The target is an AdoMet activation domain-containing protein from bacteria.

Target sequence: MIDFPLARLQPQEAAVYAALGLKSGSRPSSRSSALLQRALELFKTCSEPLGLCEAIVSDEFADVFSGQGRNAQDTPLKKIFPRADSLHLFAFTMGARISEEIKRLFASDDFALGSVLDAVASLAADQAGRVAEEWIERQGAMQKNGALPRAFLYSPGYCGWHISAQEKLFARLRPEKIGITLNESFLMSPLKSISGVLVTAPAVIHQFSEVYPFCAHCKSPACRERGMARSA

Starting minibinder: MTNKEKLEKLLEETDDPLEKAAIKLLQKVFEQQGGNEKIDLAEILENSSDSFIEFLQIFFDSSVSEEEMKKAIKRLIEKLKQ

Structure prediction before any mutation:
């Protein structure tokens, strides 16, 4: 069972400033340092991290993947998942309380604290995906005479996997069990939530052989790494 | 052009660190209002300019004057009205 201790989820200070569009100088001000410490206290107090991770066989995942039939024709995921050593459906949330606190801060015009807390929570949710990838890799033990398998999270709305696939993903995994619901646009509530499939395979399987049109505007750090960034 | 697309385009086009920070804050304010595309982004920024300046003062305080911050906010308002 995957554990999500807040110490593993808490982002580095520099990453928070970068997400806010700021460049820290050689010395951050006492005001900004104090504000970050207040946000980290709220993060620790209000976060309720919960995850679900369930194995799924390739045939069942093919149905989840196809969703409403709206995937990009050239999505690399359709070639990747059939070659996986294992597949796990995954969902995670930071919980409702931290999203409610962010909303409260913005409603009271505390934009500075609200913005820092929002950035901290978003980065923490992204980090949970990497924690899950690492956990799956450790469970898989190194294969005899083979390369160490790699786990990568792929999510509806990225890599040409259409957001409407959330519908079948939720029907199969049931993230409502951990308080995640889906709206009519396939967006999750609470906002600091992620979902997808952890694909465990040799690293070469995850590599994209081409630059795809949907990658040009992709903001997901999980997808940038190997095949896409090198081909540009 | 949607409000979401307009903010993303402005963020990519500006080199000014003050404007970048203000655009990112405006994206969060827009998100907290449900991403309603009928909202006038320039009006939000005009009505909340003191709160935006306070945000900038916390993160840029020692190297940037308040007048430079006000000018950056005014420039962003003008861009949003185009």
């Amino acid at each position: 069972m995957i554990d999500f201790p807040l110490a593993r989820l808490q982002p580095q200070e520099a990453a928070v400033y970068a997400a806010l569009g700021l460049k820290s100088g050689s010395r951050p001000s006492s005001r900004s340092s104090a504000l970050l410490q207040r946000a980290l206290e709220l993060f620790k107090t209000c976060s309720e991290p919960l995850g679900l991770c369930e194995a799924i066989v390739s045939d069942e995942f093919a149905d989840v993947f196809s969703g409403q039939g709206r995937n990009a024709q050239d999505t690399p995921l359709k070639k990747i998942f059939p070659r996986a050593d294992s597949l796990h459906l995954f969902a995670f949330t930071m919980g409702a309380r931290i999203s409610e606190e962010i909303k409260r801060l913005f409603a009271s015009d505390d934009f500075a604290l609200g913005s820092v807390l929002d950035a901290v929570a978003s980065l923490a949710a992204d980090q949970a995906g990497r924690v899950a990838e690492e956990w799956i890799e450790r469970q898989g033990a190194m294969q005899k005479n083979g390369a160490l398998p790699r786990a990568f999270l792929y999510s509806p709305g990225y890599c040409g996997w259409h957001i409407s696939a959330q519908e079948k993903l939720f029907a199969r995994l049931r993230p409502e069990k951990i308080g995640i619901t889906l709206n009519e646009s396939f967006l999750m509530s609470p906002l600091k939530s992620i979902s997808g499939v952890l694909v465990t395979a040799p690293a070469v399987i995850h590599q994209f052989s081409e630059v795809y049109p949907f990658c040009a505007h992709c903001k997901s750090p999980a997808c940038r790494e190997r095949g896409m960034a090198r081909s540009a | 052009m949607t409000n979401k697309e307009k903010l993303e385009k402005l963020l990519e086009e500006t080199d000014d660190p003050l404007e970048k920070a203000a655009i990112k804050l405006l994206q969060k304010v827009f998100e907290q209002q449900g991403g309603n595309e009928k909202i006038d982004l320039a009006e939000i920024l005009e009505n909340s300019s003191d709160s935006f300046i306070e945000f900038l003062q916390i993160f840029f305080d020692s190297s940037v004057s308040e007048e430079e911050m006000k000018k950056a906010i005014k420039r962003l308002i003008e861009k949003l009205k185009q």

All structures and binding effects here are computed, not measured, and could be mistaken.

Step 1 made the edits E12Y, Q32F, F55E and F59N, and predicted binding was about unchanged. In the binder's second helix, Phe32 reached the target's Ile102 and Lys103 as well as Phe106. In the third, Glu55 hydrogen-bonded to the target's Ser115, while Asn59 traded a hydrophobic pocket, including the target's Leu22 and Val116, for a backbone hydrogen bond to its Leu20. Position 12 stayed outside the interface. Gains and losses may have cancelled, and the starting design remained the template.

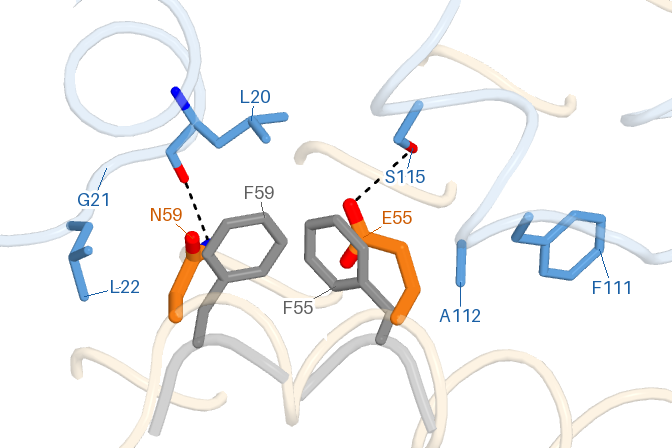
F59N and F55E near the target's Leu20, Phe111 and Ser115, with the old binder overlaid on the new pose; old side chains are gray, new ones orange and target residues blue. Throughout, dashed lines are the polar contacts of just the one model drawn; a bond that most other predictions lack is treated as absent in the text.

Step 2 paired Q32M with I58V and came out ahead in the prediction. Where glutamine had touched only the target's Phe106, methionine also reached Ile102, plausibly a better match for two greasy side chains. The smaller Val58, in the third helix, stayed against the target's Arg31 and Ser32 but let go of Leu35. The binder's Ser48 also gained a hydrogen bond to the target's Asp109. Neither edit could be credited alone, and both entered the template.

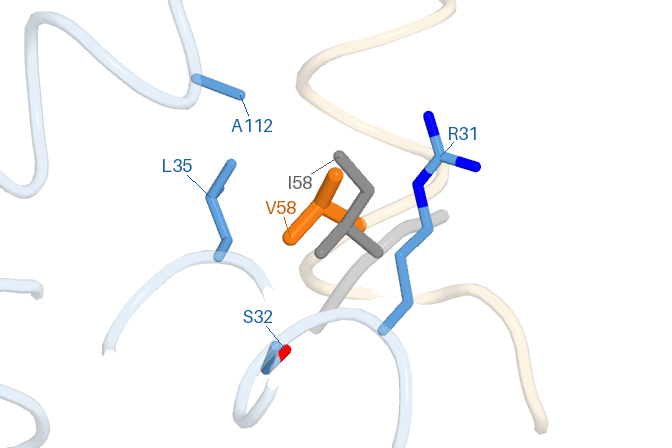
I58V beside the target's Arg31, Ser32 and Leu35.

In step 3, L25M and F59H scored far below the template. Met25, in the second helix, added the target's Phe106 to leucine's contact with Phe111. His59 kept the target's Leu20 but lost Val116, which suggests that the more polar ring covered this hydrophobic surface less well.

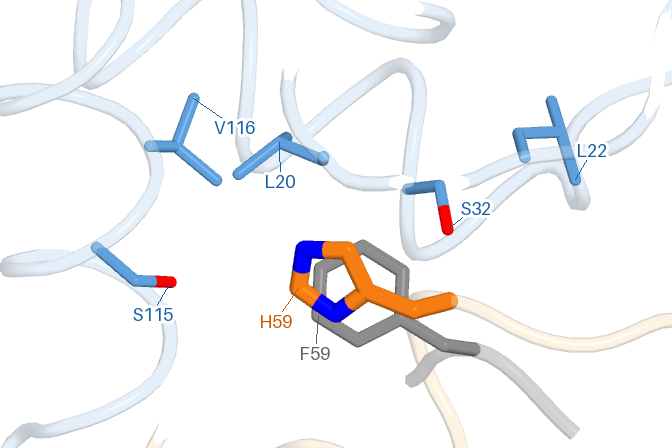
F59H near the target's Leu20, Leu22 and Val116.

Step 4 tried L25F and K28R, and the result was expected to be a much weaker binder. Leu25 had rested on the target's Phe111, while Lys28, a turn along, lay against its Phe106 and formed a salt bridge with its Asp118. The variant could not be placed reliably, so its contacts offered no explanation.

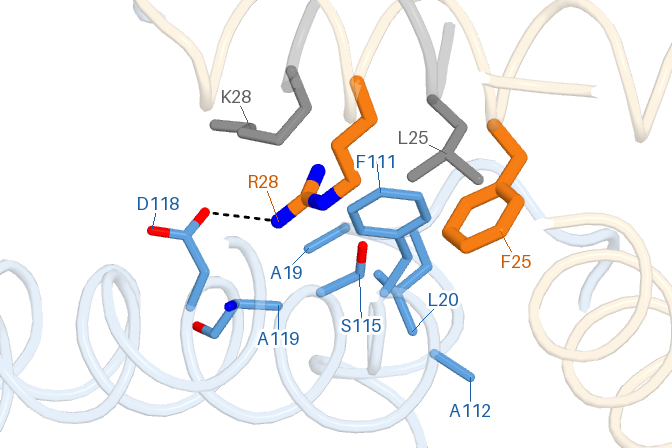
K28R and L25F with the target's Phe111, Ser115 and Asp118.

With S48A and F59N in step 5, predicted binding was weaker. Ala48, in the third helix, still touched the target's Phe111 but lacked the hydroxyl to bond with Asp109. Asn59 lost the target's Val116, and the backbone hydrogen bond seen in step 1 did not appear. Either loss could have mattered.

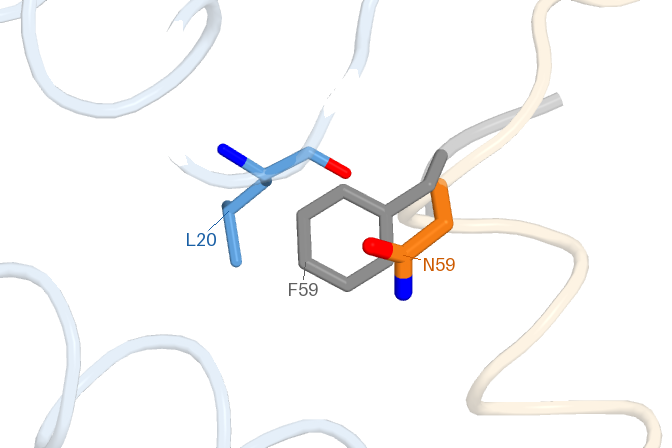
F59N beside the target's Leu20, with the old binder overlaid on the new pose.

Step 6 combined F55T and V58I, which were predicted to be tolerated, with no real gain. Thr55 kept phenylalanine's contacts with the target's Phe111 and Ala112 and added a hydrogen bond to the Ala112 backbone, while Ile58 reached the target's Leu35 again. An aromatic ring seemed dispensable at position 55, but the template stayed as it was.

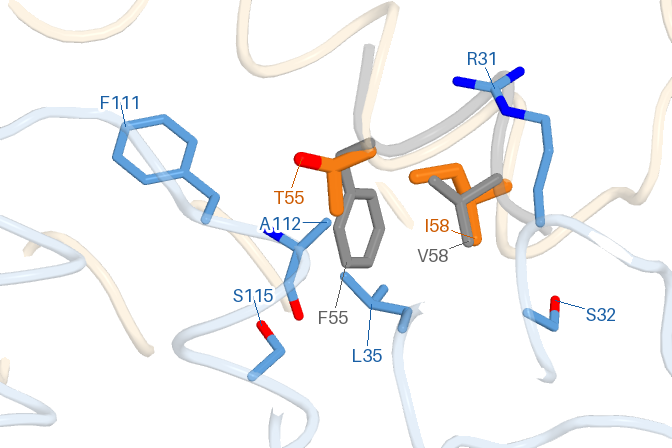
V58I and F55T with the target's Arg31, Leu35, Phe111 and Ala112.

K28R and V58I, in step 7, came out behind in the prediction. Arg28 kept its positive charge but hydrogen-bonded to the target's Ser115 instead of pairing with Asp118. Ile58 regained the target's Leu35, while the binder's Ser48 lost its bond to the target's Asp109. Since V58I had been part of a tolerated pair, the lost salt bridge was the likelier cause.

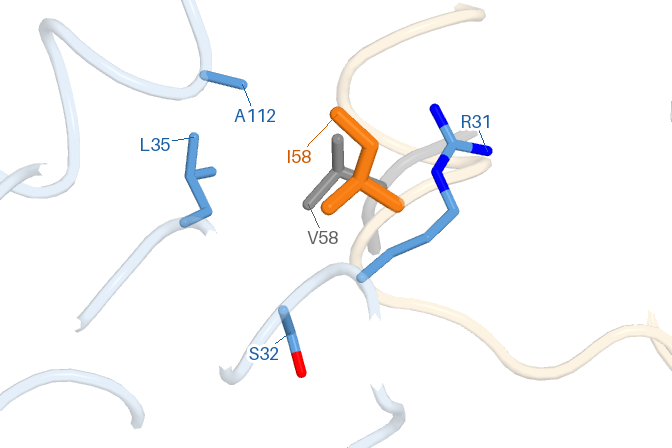
V58I among the target's Arg31, Ser32 and Leu35.

Step 8 brought M32Q, I44F, V58D and F59N, and scored well below the template. Asp58 formed a salt bridge with the target's Arg31, but Gln32 gave up the target's Ile102 and Asn59 only grazed its Leu20. Phe44, in the third helix, merely brushed the target's Phe111. The new charge pair apparently could not make up for so much lost hydrophobic contact.

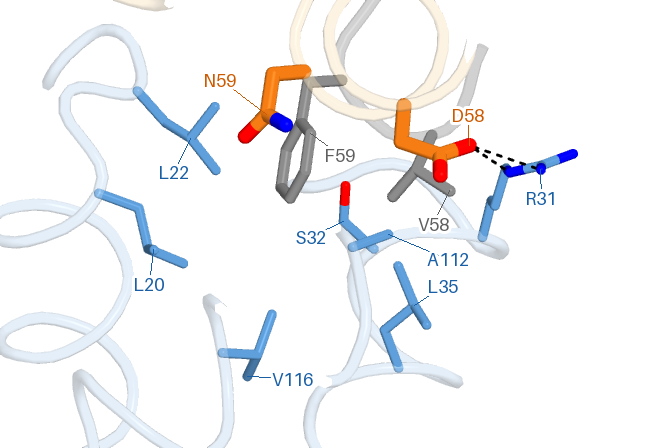
V58D and F59N near the target's Leu20, Arg31 and Val116.

The edits of step 9, S48L and F55L, were predicted to be very damaging. Both positions had bordered the target's Phe111, and leucine could not replace the hydrogen bond from the binder's Ser48 to the target's Asp109. With no trustworthy model of the complex, the cause stayed open.

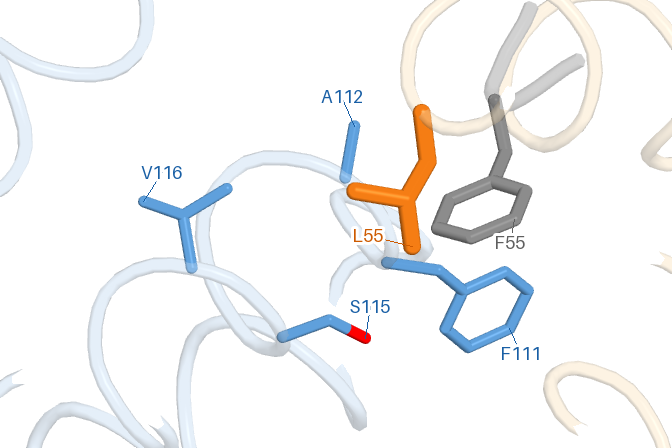
F55L with the target's Phe111, Ala112 and Ser115.

Step 10 introduced K28F and M32L, and predicted binding was far weaker. Both original side chains had leaned on the target's Phe106. Phenylalanine could not pair with the target's Asp118 as lysine had, a possible reason, though the variant's placement was too uncertain to confirm it.

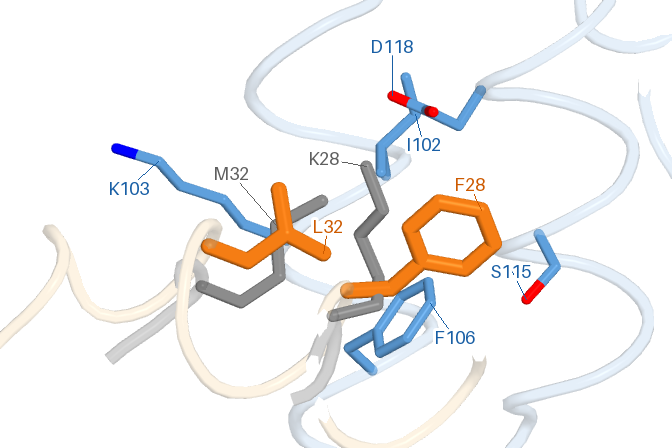
K28F and M32L near the target's Ile102, Phe106 and Asp118.

Step 11 made K28W, V29L, F52I and F55M, which came out far behind in the prediction. These edits removed the charge at position 28 and reshaped side chains from the second and third helices that had surrounded the target's Phe111. No dependable binding arrangement emerged to show which mattered.

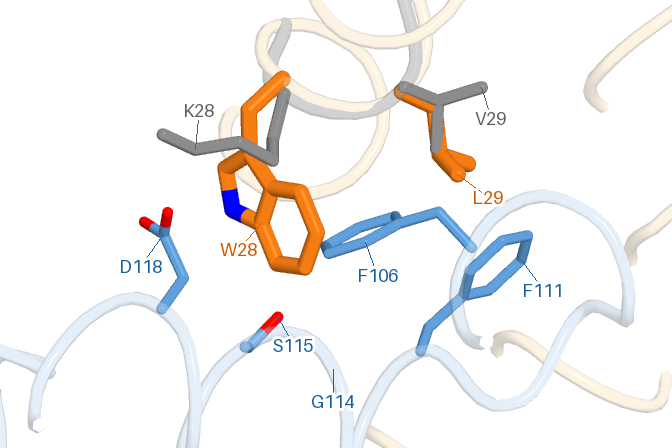
K28W and V29L near the target's Phe106, Phe111 and Asp118, with the variant overlaid on the template's pose.

In step 12, K24R, S48H, S51A and F55Y scored above the template. Lys24, in the second helix, had made no lasting contact in the template, whereas the longer arginine hydrogen-bonded to the backbone of the target's Gly21. In the third helix, His48 preserved the bond to the target's Asp109, Ala51 stayed against its Asp109 and Phe111, and Tyr55 still covered its Phe111 and Ala112. The arginine's bond was the clearest difference, although it was not tested alone. All four edits were carried into the template.

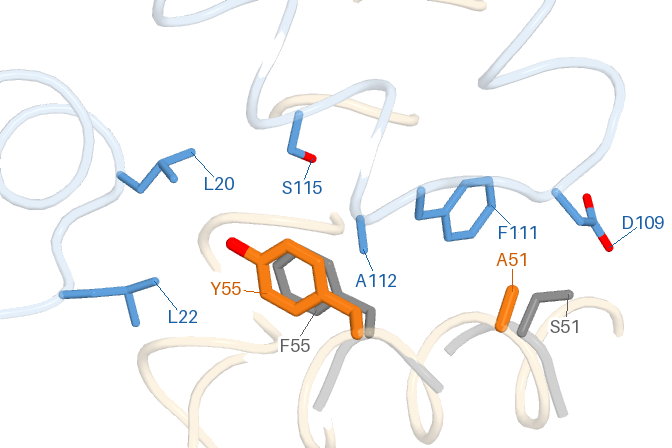
F55Y and S51A with the target's Asp109, Phe111 and Ala112.

Step 13 tested L26M and E54N, in the second and third helices, and scored level with the template. Neither position held a contact with the target before or after, which fitted the lack of effect. The edits were not kept.

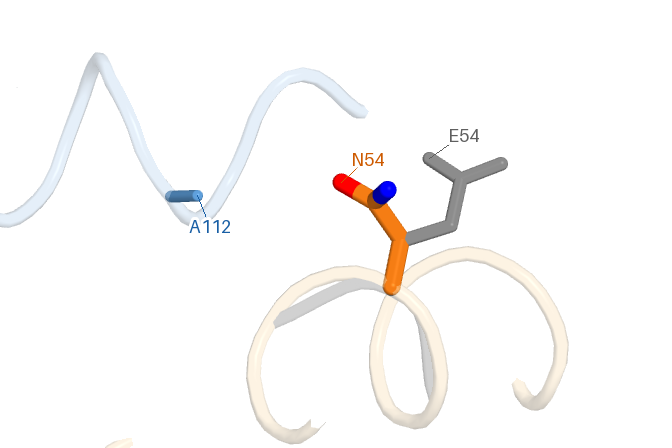
E54N with the target's Ala112.

With R24P, F52L, Y55H and V58L, step 14 was expected to give a far weaker binder. Pro24 lost the bond to the target's Gly21, and proline may also have strained the helix. Leu52 and His55 made only glancing contact with the target's Phe111, where the larger rings had sat firmly. Leu58 stayed on the target's Arg31 and Leu35 but lost the backbone bond to its Ser29.

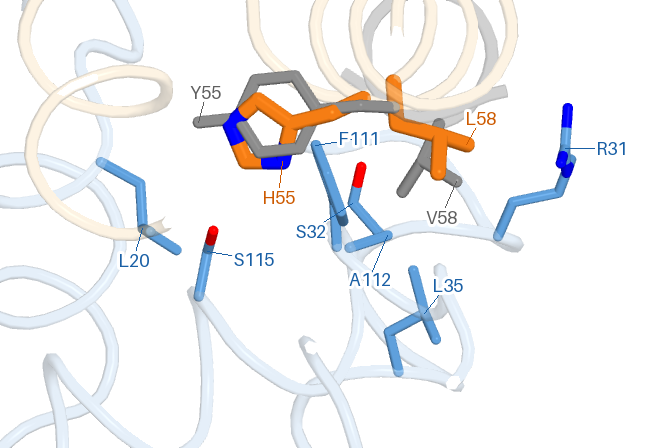
V58L and Y55H near the target's Arg31, Leu35, Phe111 and Ala112.

Step 15 applied R24I, L25Y, K28N and A51H, and predicted binding was much weaker. The edits removed the side chains that had bonded to the target's Gly21 and Asp118 and put bulkier ones beside its Phe111. Lost bonds or crowding were plausible causes, but the modelled complex was too uncertain to say.

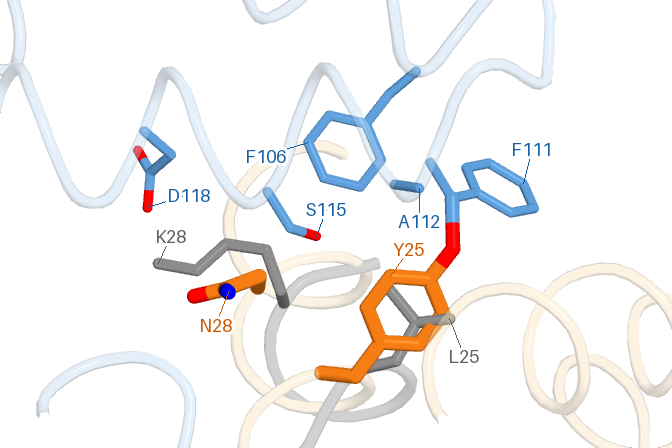
L25Y and K28N with the target's Phe106, Phe111 and Asp118.

In step 16, I39F, A51L, F59N and S63D were predicted to be severely damaging. Loop positions 39 and 63 had been outside the interface. Ala51, however, had sat against the target's Asp109 and Phe111, and Phe59 had nestled among its Leu20, Leu22 and Val116. These two edits were the natural suspects, although no reliable structure was available to check.

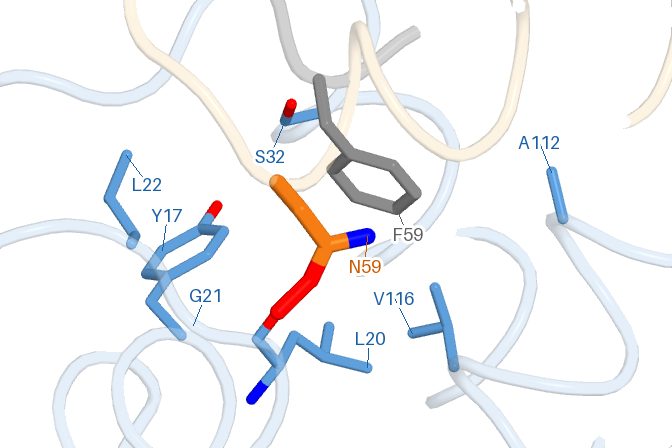
F59N among the target's Leu20, Leu22 and Val116.

Step 17 paired A21Y with K28S and scored far below the template. In the second helix, Ala21 had only brushed the target's Leu22. Tyr21 hydrogen-bonded to the backbone of the target's Gly21 and Leu22, but the binder's Arg24 lost its hold there. Ser28 kept the target's Phe106 and lost Asp118. The tyrosine may simply have replaced one anchor with another, leaving the salt bridge uncompensated.

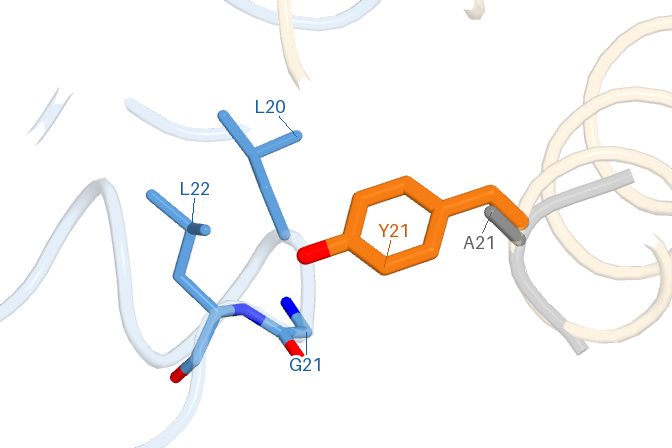
A21Y beside the target's Leu20, Gly21 and Leu22.

A21G and M32V, in step 18, came out behind in the prediction. The shorter Val32 touched the target's Lys103 and Phe106 but no longer reached Ile102. The binder's Gly21 made no contact and may have loosened its helix, as Arg24 lost its hydrogen bond to the target. The binder's Lys28 also came near the like-charged Lys192 of the target.

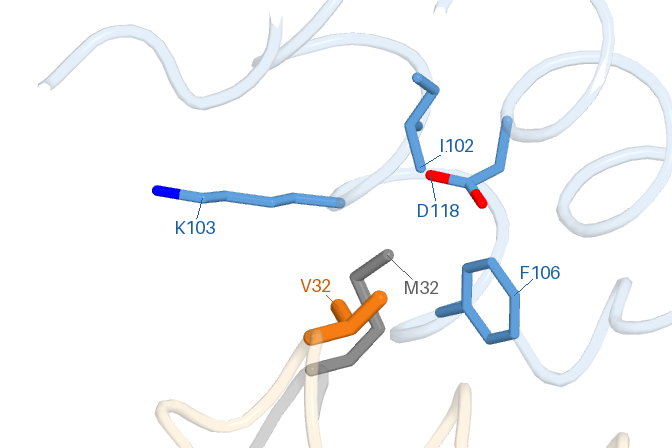
M32V near the target's Ile102, Lys103 and Phe106.

The best design was the template from step 12, carrying K24R, Q32M, S48H, S51A, F55Y and I58V. Its predicted binding was far stronger than that of the start, and its interface was modelled with confidence.

Final sequence: MTNKEKLEKLLEETDDPLEKAAIRLLQKVFEMQGGNEKIDLAEILENHSDAFIEYLQVFFDSSVSEEEMKKAIKRLIEKLKQ

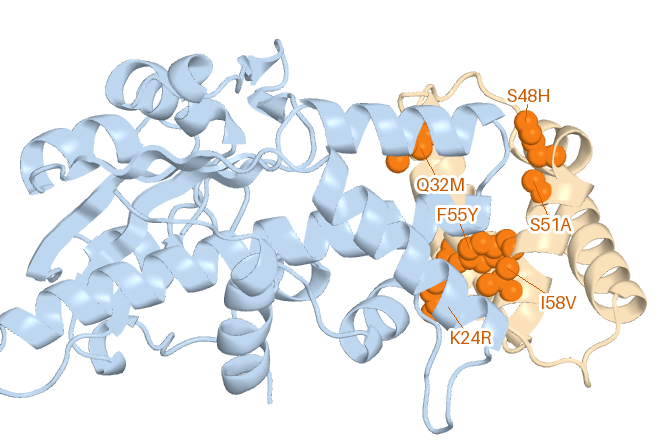
The final complex, with the target in pale blue, the binder in pale orange and side chains that differ from the start as orange spheres.

The predictions favored a hydrophobic collar around the target's Phe111, built from the binder's Leu25, Val29, Ala51, Phe52 and Tyr55, with some latitude at position 55. They also favored a long nonpolar side chain at binder position 32 to span the target's Ile102 and Phe106, valine or isoleucine at 58 beside its Arg31, and phenylalanine at 59 against its Leu20 and Val116. Around these sat the binder's polar anchors: Lys28 for the target's Asp118, serine or histidine at 48 for its Asp109, and Arg24 for its Gly21 backbone.

The changes to avoid were replacing Lys28, even with arginine, removing the hydrogen-bond donor at 48, and adding bulk at 25 or 51. Polar side chains at 59 also fared poorly in the predictions, apart from one neutral combination. Because every step changed several residues, these preferences remain inferences from groups of edits.